A tyrosine near the N terminus lay among leucine and valine side chains at the binding site of the target, a NIF system FeS cluster assembly NifU N-terminal domain-containing protein from the Microgenomates group.

Target sequence: MSDLYQAVLLDELKHPQHKQSLPDPDSVARAVNVSCGDDLTVYLKFSSDQTILDIGWQGNGCAIAQVTMSLLSAHIQGKRVKDVMALTQSDLENLIGIKQISLGRVKCLMLGLEAVQRAIQKTKK

Starting 74-residue minibinder: ENIFTRIVRALARFMPDREEAQFILRRLLEHARYIERFSRSGGSPSSSAVEYAPRFFRLLRILLEYTERERAQQ

Predicted structure:
């Protein structure tokens, strides 16, 4: 990793996007990774056309989990629910600029998306 | 000649990892788009809209400091 890339990641970690709860959310979901001690809670508000109107998140985690959640939250605001459900590990790798992630870090990378998708699935009955 | 062109050139020369370079450029472009929309709309901010301009300038400062370091080393 270059020093420039690390400086940009550190700035995102220090100034996370959407790291807050929401007043009166439509859905709340939590995901945990016990091996890393990661614990993220996601709050979603939906529009009538099934897009993500607003997102908030809280929690603790390793740098990868927090940076990914921060960038993911900004990325999915205004996106259609079905497009968010279609996001993959490759999409998250591209989002944070990682060419290949170690097996031990995959759970950290995916935790935020898991929480988001759970929150979406809670409203699809 | 402009500062943005110098930043892109520095990223191409010093950043051998294409994924990292694309990440940096994507961050820069996304922040610039948020600022442009905010400026044109007359300030109708979202829940984090107050942070758009500070985020852009922090990223720009990081990039400019990096390009200055690269020039001083050559």
């Amino acid at each position: 990793m270059s020093d420039l890339y690390q400086a940009v990641l550190l700035d995102e970690l220090k100034h996370p996007q959407h790291k807050q709860s929401l007043p009166d959310p439509d859905s709340v979901a939590r995901a945990v990774n016990v091996s890393c001690g990661d614990d993220l809670t996601v709050y979603l508000k939906f529009s009538s056309d099934q897009t993500i109107l607003d997102i908030g998140w809280q929690g603790n985690g390793c740098a990868i989990a927090q940076v990914t959640m921060s960038l993911l939250s900004a990325h999915i605001q205004g996106k259609r629910v079905k497009d968010v459900m279609a996001l993959t590990q490759s999409d998250l790798e591209n989002l944070i600029g990682i060419k290949q992630i170690s097996l031990g870090r995959v759970k950290c990378l995916m935790l935020g998306l898991e929480a988001v998708q759970r929150a979406i699935q809670k409203t699809k009955k | 000649e402009n500062i943005f062109t110098r930043i892109v050139r520095a990223l191409a020369r010093f950043m051998p990892d294409r994924e990292e370079a694309q990440f940096i450029l994507r961050r820069l472009l996304e922040h610039a788009r948020y600022i442009e929309r905010f400026s044109r709309s007359g300030g109708s901010p979202s829940s984090s809209a107050v942070e758009y301009a500070p985020r852009f300038f922090r990223l720009l400062r990081i990039l400019l400091e990096y390009t200055e370091r690269e020039r001083a080393q050559q």

All structures and binding outcomes were predicted in silico, with designs compared by a modelled interface score.

Binder helix 2 initially lay against target Tyr5 and its hydrophobic neighbours, while helix 3 ran from target Leu4 towards the polar Asp11, His15 and Gln17. Each trial made replacements in the template, meaning the best binder so far, and these were carried forward only where stated.

## Trial 1

Phe23→Val with Arg58→Asn underperformed the starting design in silico. Phe23 had nestled among target Tyr5, Val8, Leu95 and Ile96, and Arg58 had formed a salt bridge with target Asp11. The variant could not be placed reliably, possibly because the shorter side chains reached neither patch.

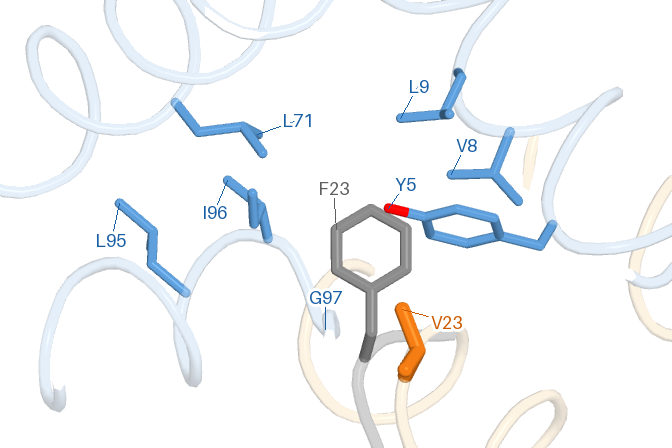
Phe23→Val near target Tyr5, Val8 and Ile96, with the old side chain gray, the new one orange and target residues blue. Throughout, dashed lines are the polar contacts of just the one model drawn; the text counts only contacts that most of the models share.

## Trial 2

Arg26→Leu with Leu59→Arg was inferior by the score. Arg26 had hydrogen-bonded to the backbone of target Asn94, which a leucine side chain cannot do, and Leu59 had rested on target Val8, probably a poor neighbour for a charge. No dependable complex emerged.

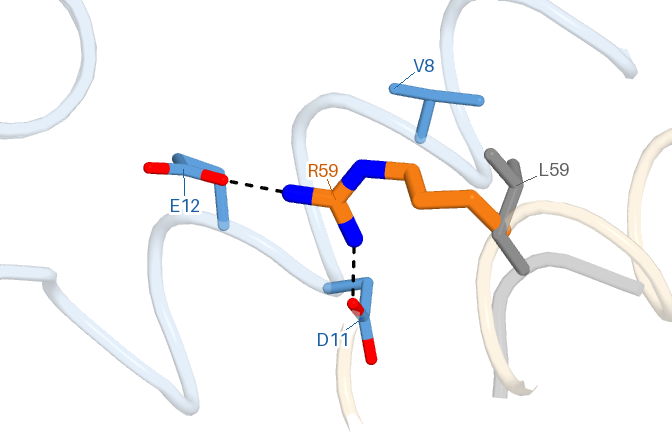
Leu59→Arg near target Val8, Asp11 and Glu12.

## Trial 3

Combining Glu19→Lys and Arg58→Leu gave a design that underperformed in silico. The first put a positive charge where Glu19 had touched target Lys99, and the second removed the charge paired with target Asp11. Either could have mattered, but the binding geometry was uncertain.

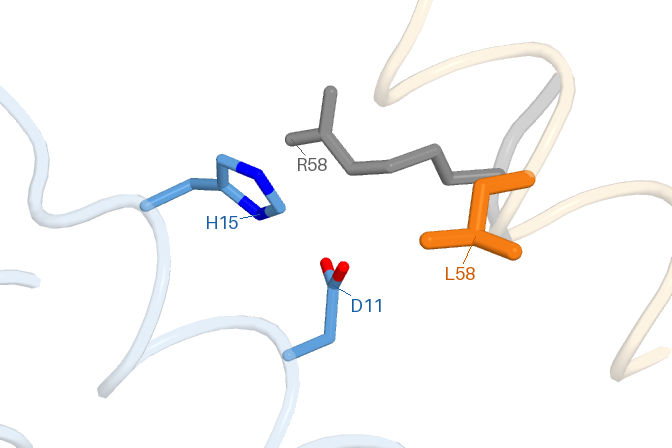
Arg58→Leu beside target Asp11 and His15.

## Trial 4

Phe23→Tyr with Tyr66→Phe outperformed the starting design in silico and became the template. Tyr23 stayed against target Tyr5, Ile96 and Gly97 and added a hydrogen bond to the backbone of target Leu95. Phe66 remained on target Leu4, while binder Tyr52 gained a hydrogen bond to target Gln17. A ring bearing a hydroxyl plausibly suited position 23, although neither replacement was tested alone.

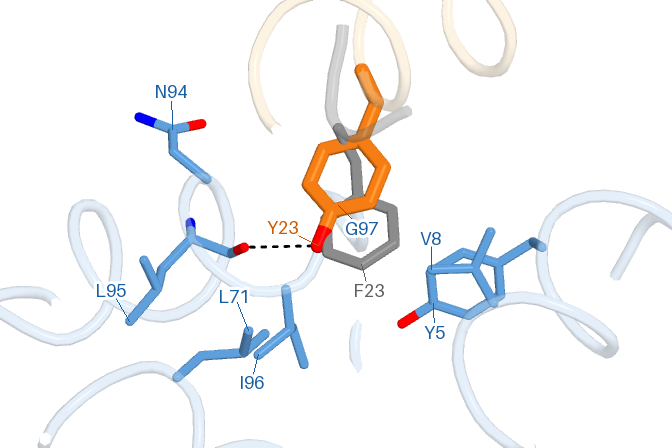
Phe23→Tyr among target Tyr5, Leu95, Ile96 and Gly97.

## Trial 5

With Leu59→Ala and Ile62→Leu, the binder was inferior to the template by the score. Ala59 lost the contact with target Val8, and Leu62 kept target Ala7 and Val8 but left Asp11. Side-chain length and branching may both have affected the fit along this target helix.

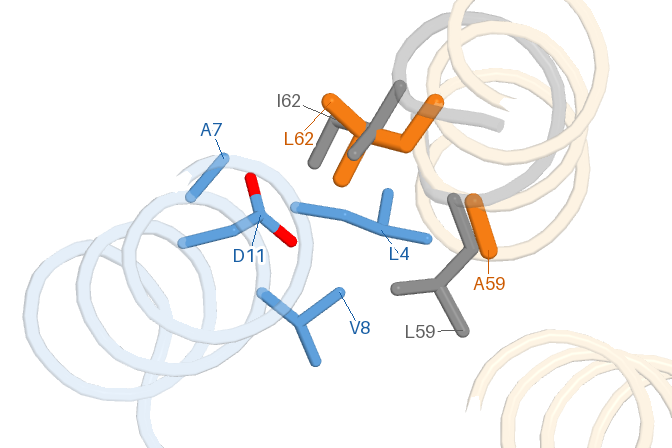
Ile62→Leu and Leu59→Ala facing target Ala7, Val8 and Asp11.

## Trial 6

Ala21→Asp and Arg27→Gln together underperformed in silico. Arg27 had paired with target Glu12 and leaned on target Leu71, whereas the shorter, neutral Gln27 only grazed the surface. Position 21 remained marginal to target Leu4, and new hydrogen bonds farther along binder helix 2 evidently did not compensate.

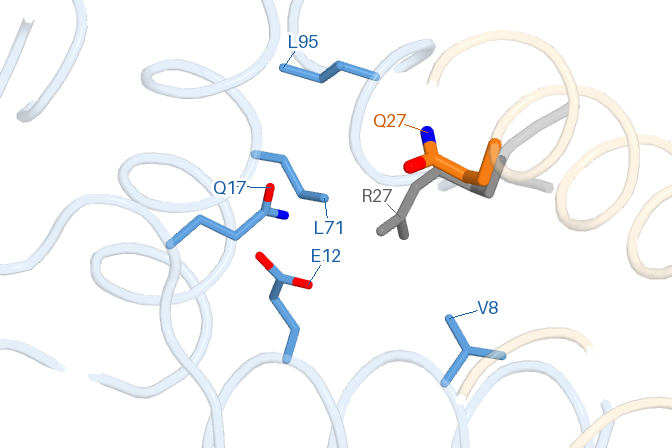
Arg27→Gln near target Glu12, Leu71 and Leu95.

## Trial 7

Leu63→Phe with Phe66→Asp was far inferior by the score. Position 63 lost its light touch on target Leu4. Asp66 still met that leucine, but offered a carboxylate in place of a nonpolar ring, probably a costly exchange against a hydrocarbon side chain.

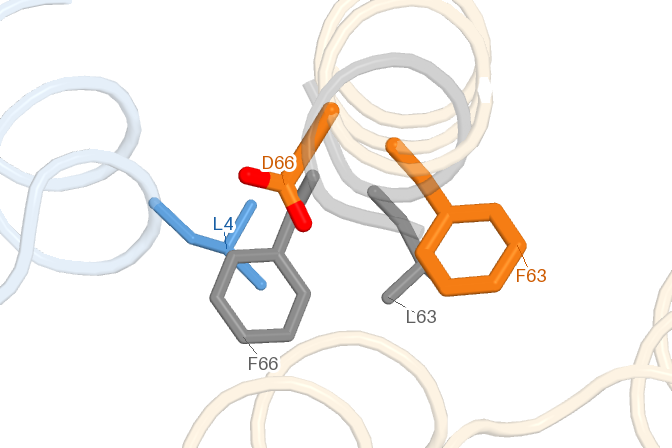
Phe66→Asp and Leu63→Phe around target Leu4.

## Trial 8

Arg58→Lys with Leu63→Gln underperformed by a wide margin in silico. Arg58 had engaged target Asp11 and His15, and Leu63 had brushed target Leu4. Lysine kept the charge without arginine's flat guanidinium group, while glutamine brought polarity near a leucine. With no reliable placement, the cause remained unresolved.

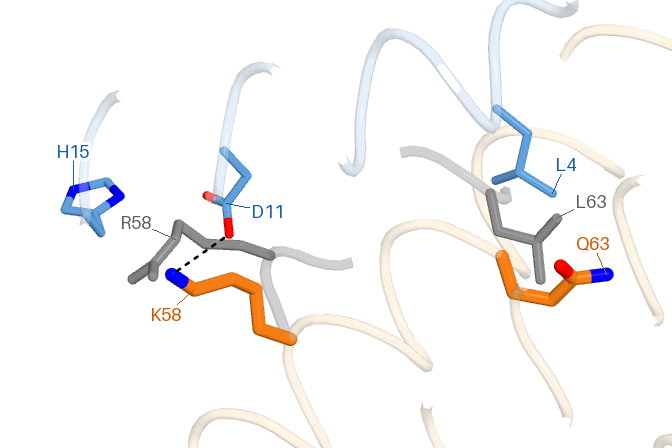
Arg58→Lys and Leu63→Gln with target Leu4, Asp11 and His15.

## Trial 9

The pair Arg27→Phe and Ser44→Asp proved greatly inferior by the score. Phenylalanine could not reproduce the salt bridge to target Glu12, and no credible complex was predicted. Ser44 had sat in a loop without lasting target contact, making position 27 the likelier cause.

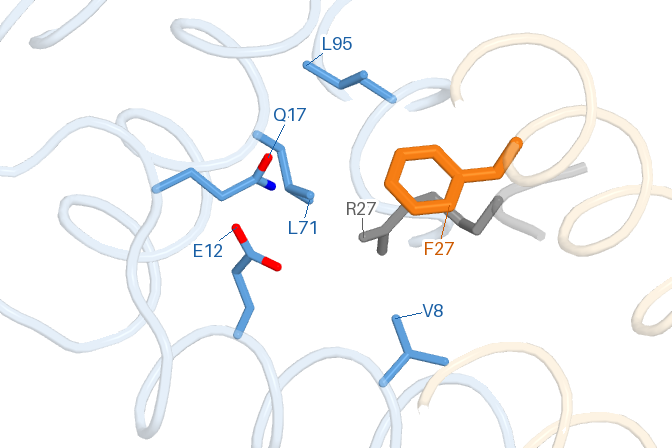
Arg27→Phe near target Val8, Glu12 and Leu71.

## Trial 10

Glu51→Asn with Arg55→Asn underperformed the template in silico. Arg55 had formed a salt bridge with target Glu12 and a hydrogen bond to the backbone of target His15, whereas Asn55 scarcely reached target His15 and Gln17. Position 51 had no stable contact in either form, which pointed to lost reach and charge at 55.

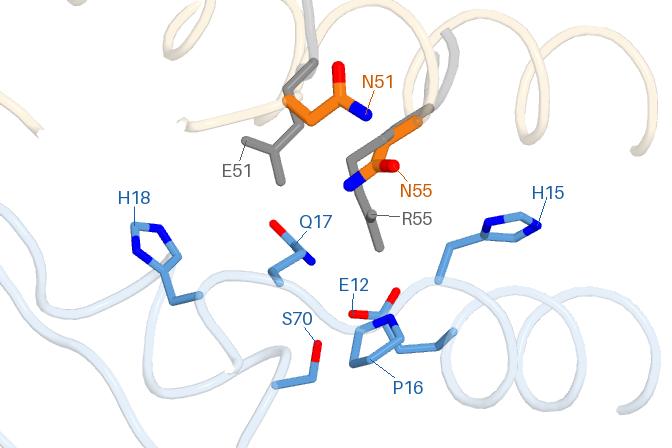
Arg55→Asn and Glu51→Asn near target Glu12, His15 and Gln17.

## Trial 11

A design carrying Glu20→Trp and Ile24→Gln was inferior by the score. Trp20 gave up a hydrogen bond to target Ser2 and lay on target Gly97 instead, while Gln24 retained target Val8. Both positions lost target Leu4, and binder Tyr23 and Leu59 also lost packing, suggesting a wider disturbance.

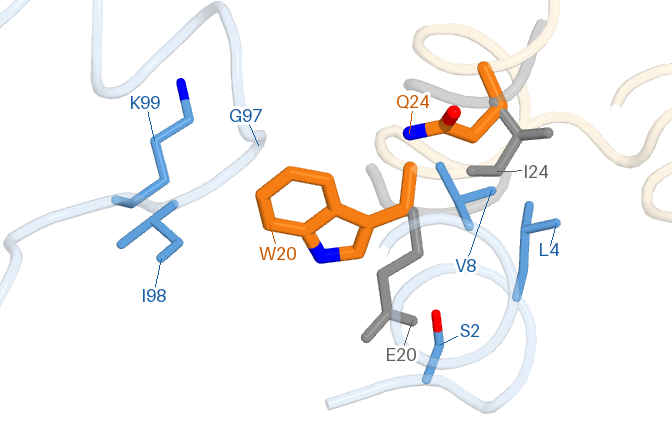
Glu20→Trp and Ile24→Gln with target Ser2, Leu4, Val8 and Gly97.

## Trial 12

Tyr23→Thr with Phe38→Gln underperformed in silico. Thr23 only skimmed target Gly97, apparently too small to replace the ring's packing or its hydrogen bond to target Leu95. Gln38 also lost the contact that Phe38 had made with target Gln77.

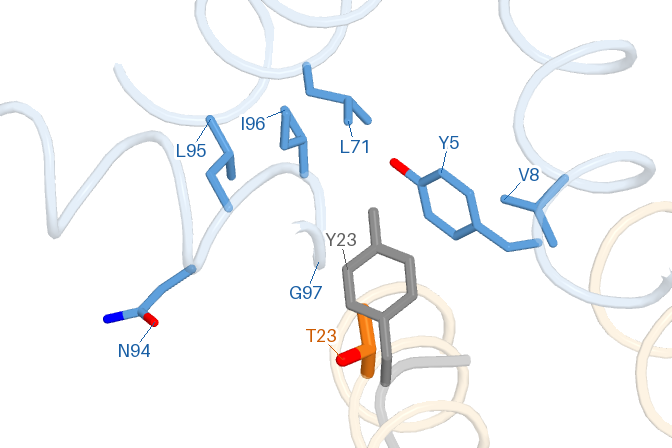
Tyr23→Thr near target Tyr5, Leu95 and Gly97.

## Trial 13

Tyr23→Leu and Arg58→Leu left the binder far inferior by the score. Leucine could supply neither the hydrogen bond from position 23 to target Leu95 nor the salt bridge from 58 to target Asp11. Hydrophobicity alone seemed insufficient, although the variant's placement was too uncertain to interpret.

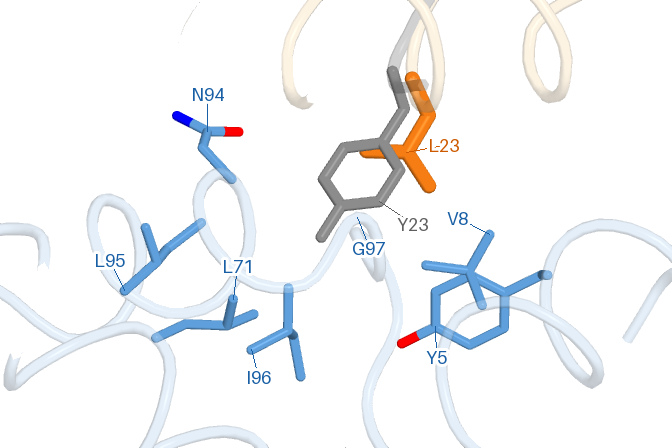
Tyr23→Leu, laid onto the template's pose, near target Tyr5, Leu95 and Ile96.

## Trial 14

Tyr34→Lys with Tyr52→Asn was superior by the score, and both entered the template. Lys34 kept a hydrogen bond to the backbone of target Ala74 without the ring's packing, and Asn52 lost the bond to target Gln17. Binder Arg55 gained a hydrogen bond to the backbone of target Pro16 but lost its salt bridge. These contacts did not clearly explain the gain.

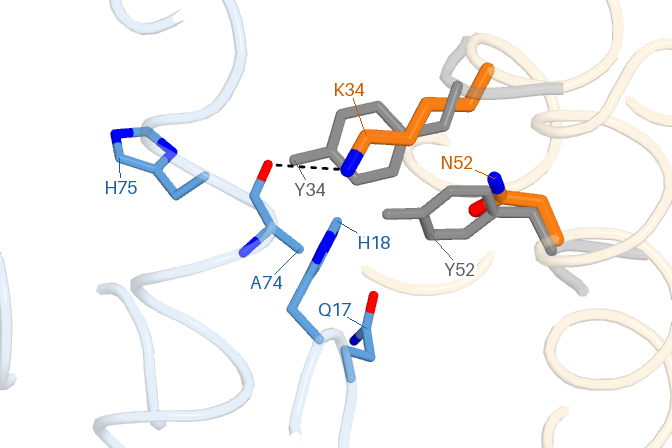
Tyr34→Lys and Tyr52→Asn near target Gln17 and Ala74.

## Trial 15

Tyr23→Val with the reversion Lys34→Tyr greatly underperformed the new template in silico. Val23 kept only target Gly97, losing the packing on target Tyr5 and the backbone hydrogen bonds to target Leu95 and Ile96, and the binder shifted. Tyr34 still bonded to target Ala74, so the missing ring at 23 was the stronger suspect.

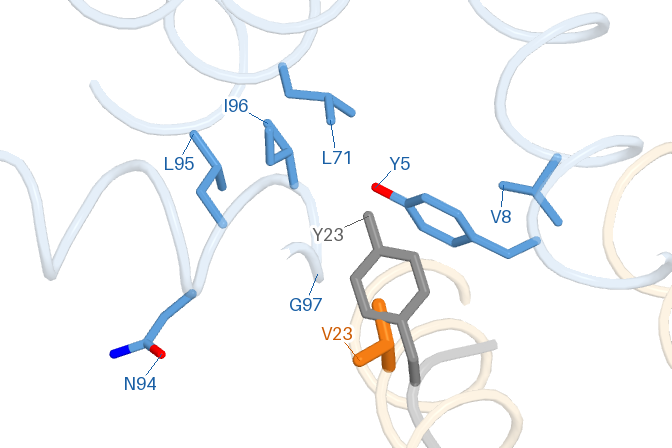
Tyr23→Val near target Tyr5, Leu95, Ile96 and Gly97.

## Trial 16

Introducing Leu59→Tyr and Leu63→Tyr gave a far inferior design by the score. Leu59 had packed against target Val8, with Leu63 at the edge of target Leu4. The larger rings may have crowded the facing helices, but no trustworthy arrangement was available to show it.

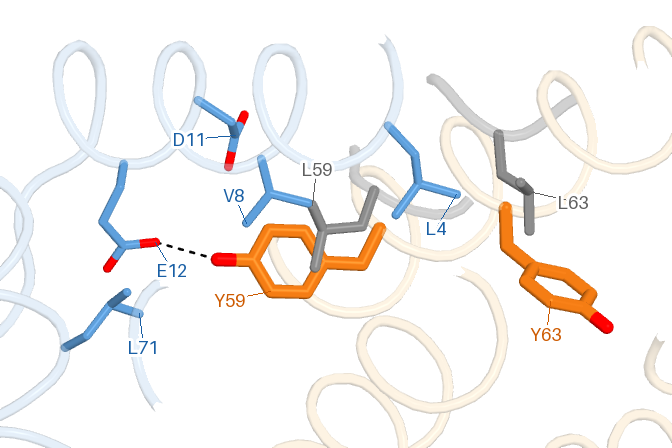
Leu59→Tyr and Leu63→Tyr opposite target Leu4 and Val8.

## Trial 17

Arg27→Leu with Ile62→Val underperformed heavily in silico. Leu27 lost the salt bridge to target Glu12 and barely reached target Val8. Ile62 had covered target Ala7, Val8 and Asp11, whereas the smaller valine merely brushed target Leu4 and Ala7. The fit of both binder helices had probably loosened.

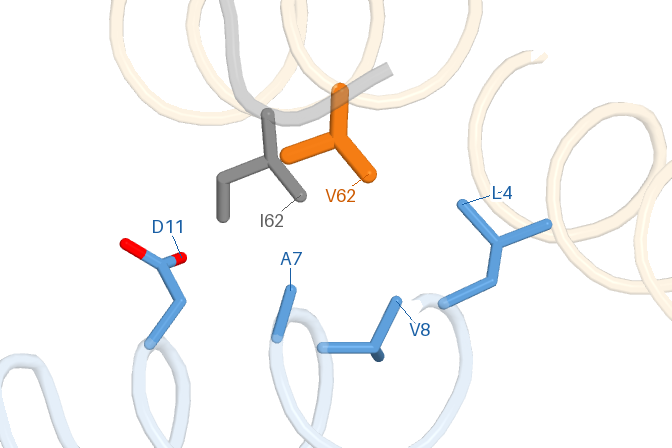
Ile62→Val beside target Leu4, Ala7, Val8 and Asp11.

## Trial 18

Ile24→Gly with the reversion Asn52→Tyr outperformed the template in silico, and both were retained. Tyr52 packed against and hydrogen-bonded to target Gln17. Gly24 surrendered most of the contact with target Leu4 and Val8, while binder Leu63 settled onto that leucine and binder Arg27 lost its salt bridge. Because Tyr52 had been removed in an earlier improvement, its return could not be assumed to explain this one.

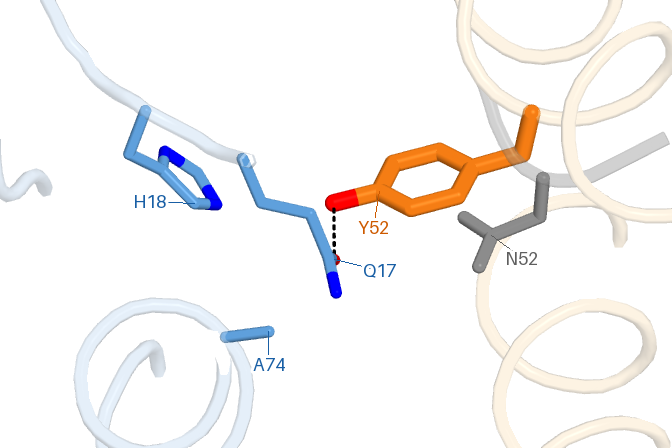
Asn52→Tyr near target Gln17, His18 and Ala74.

## Trial 19

Ala21→Thr with Leu63→Val was inferior by the score. Position 21 stayed at the fringe of target Leu4, while the shorter Val63 kept only a faint contact with it. Reduced packing, or the low helix propensity of these β-branched residues, may have been responsible.

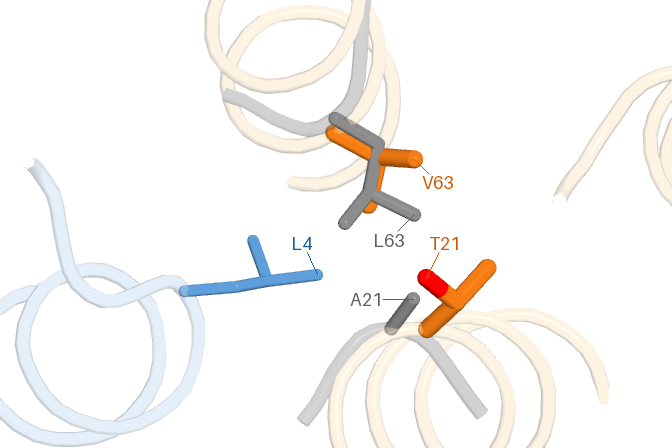
Leu63→Val and Ala21→Thr around target Leu4.

## The resulting design and the target's preferences

The best design came from trial 18 and was far superior to the start by the score. It carried Phe23→Tyr, Ile24→Gly, Tyr34→Lys and Tyr66→Phe, and its interface was predicted with confidence.

Final sequence: ENIFTRIVRALARFMPDREEAQYGLRRLLEHARKIERFSRSGGSPSSSAVEYAPRFFRLLRILLEFTERERAQQ

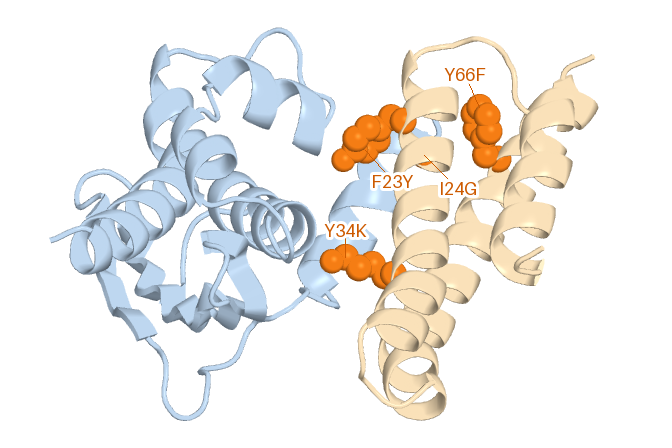
The final complex, with the target pale blue, the binder pale orange and side chains differing from the start as orange spheres.

Although paired replacements left individual effects inferred, the predictions favored tyrosine at binder position 23, packed against target Tyr5, Val8 and Ile96 and bonded to the backbone of target Leu95. They also favored a nonpolar binder face of Leu59, Ile62, Leu63 and Phe66 over target Leu4, Ala7 and Val8. Arginine was preferred at 27 beside target Leu71, at 55 against the target His15–Gln17 loop, and at 58 opposite target Asp11, although salt bridges to target Glu12 proved dispensable. Binder Lys34 and Tyr52 supplied hydrogen bonds of less certain value, and position 24 needed no side chain. The predictions disfavored designs that lost the ring at 23, exchanged these arginines, or placed smaller, bulkier or charged residues on the nonpolar face.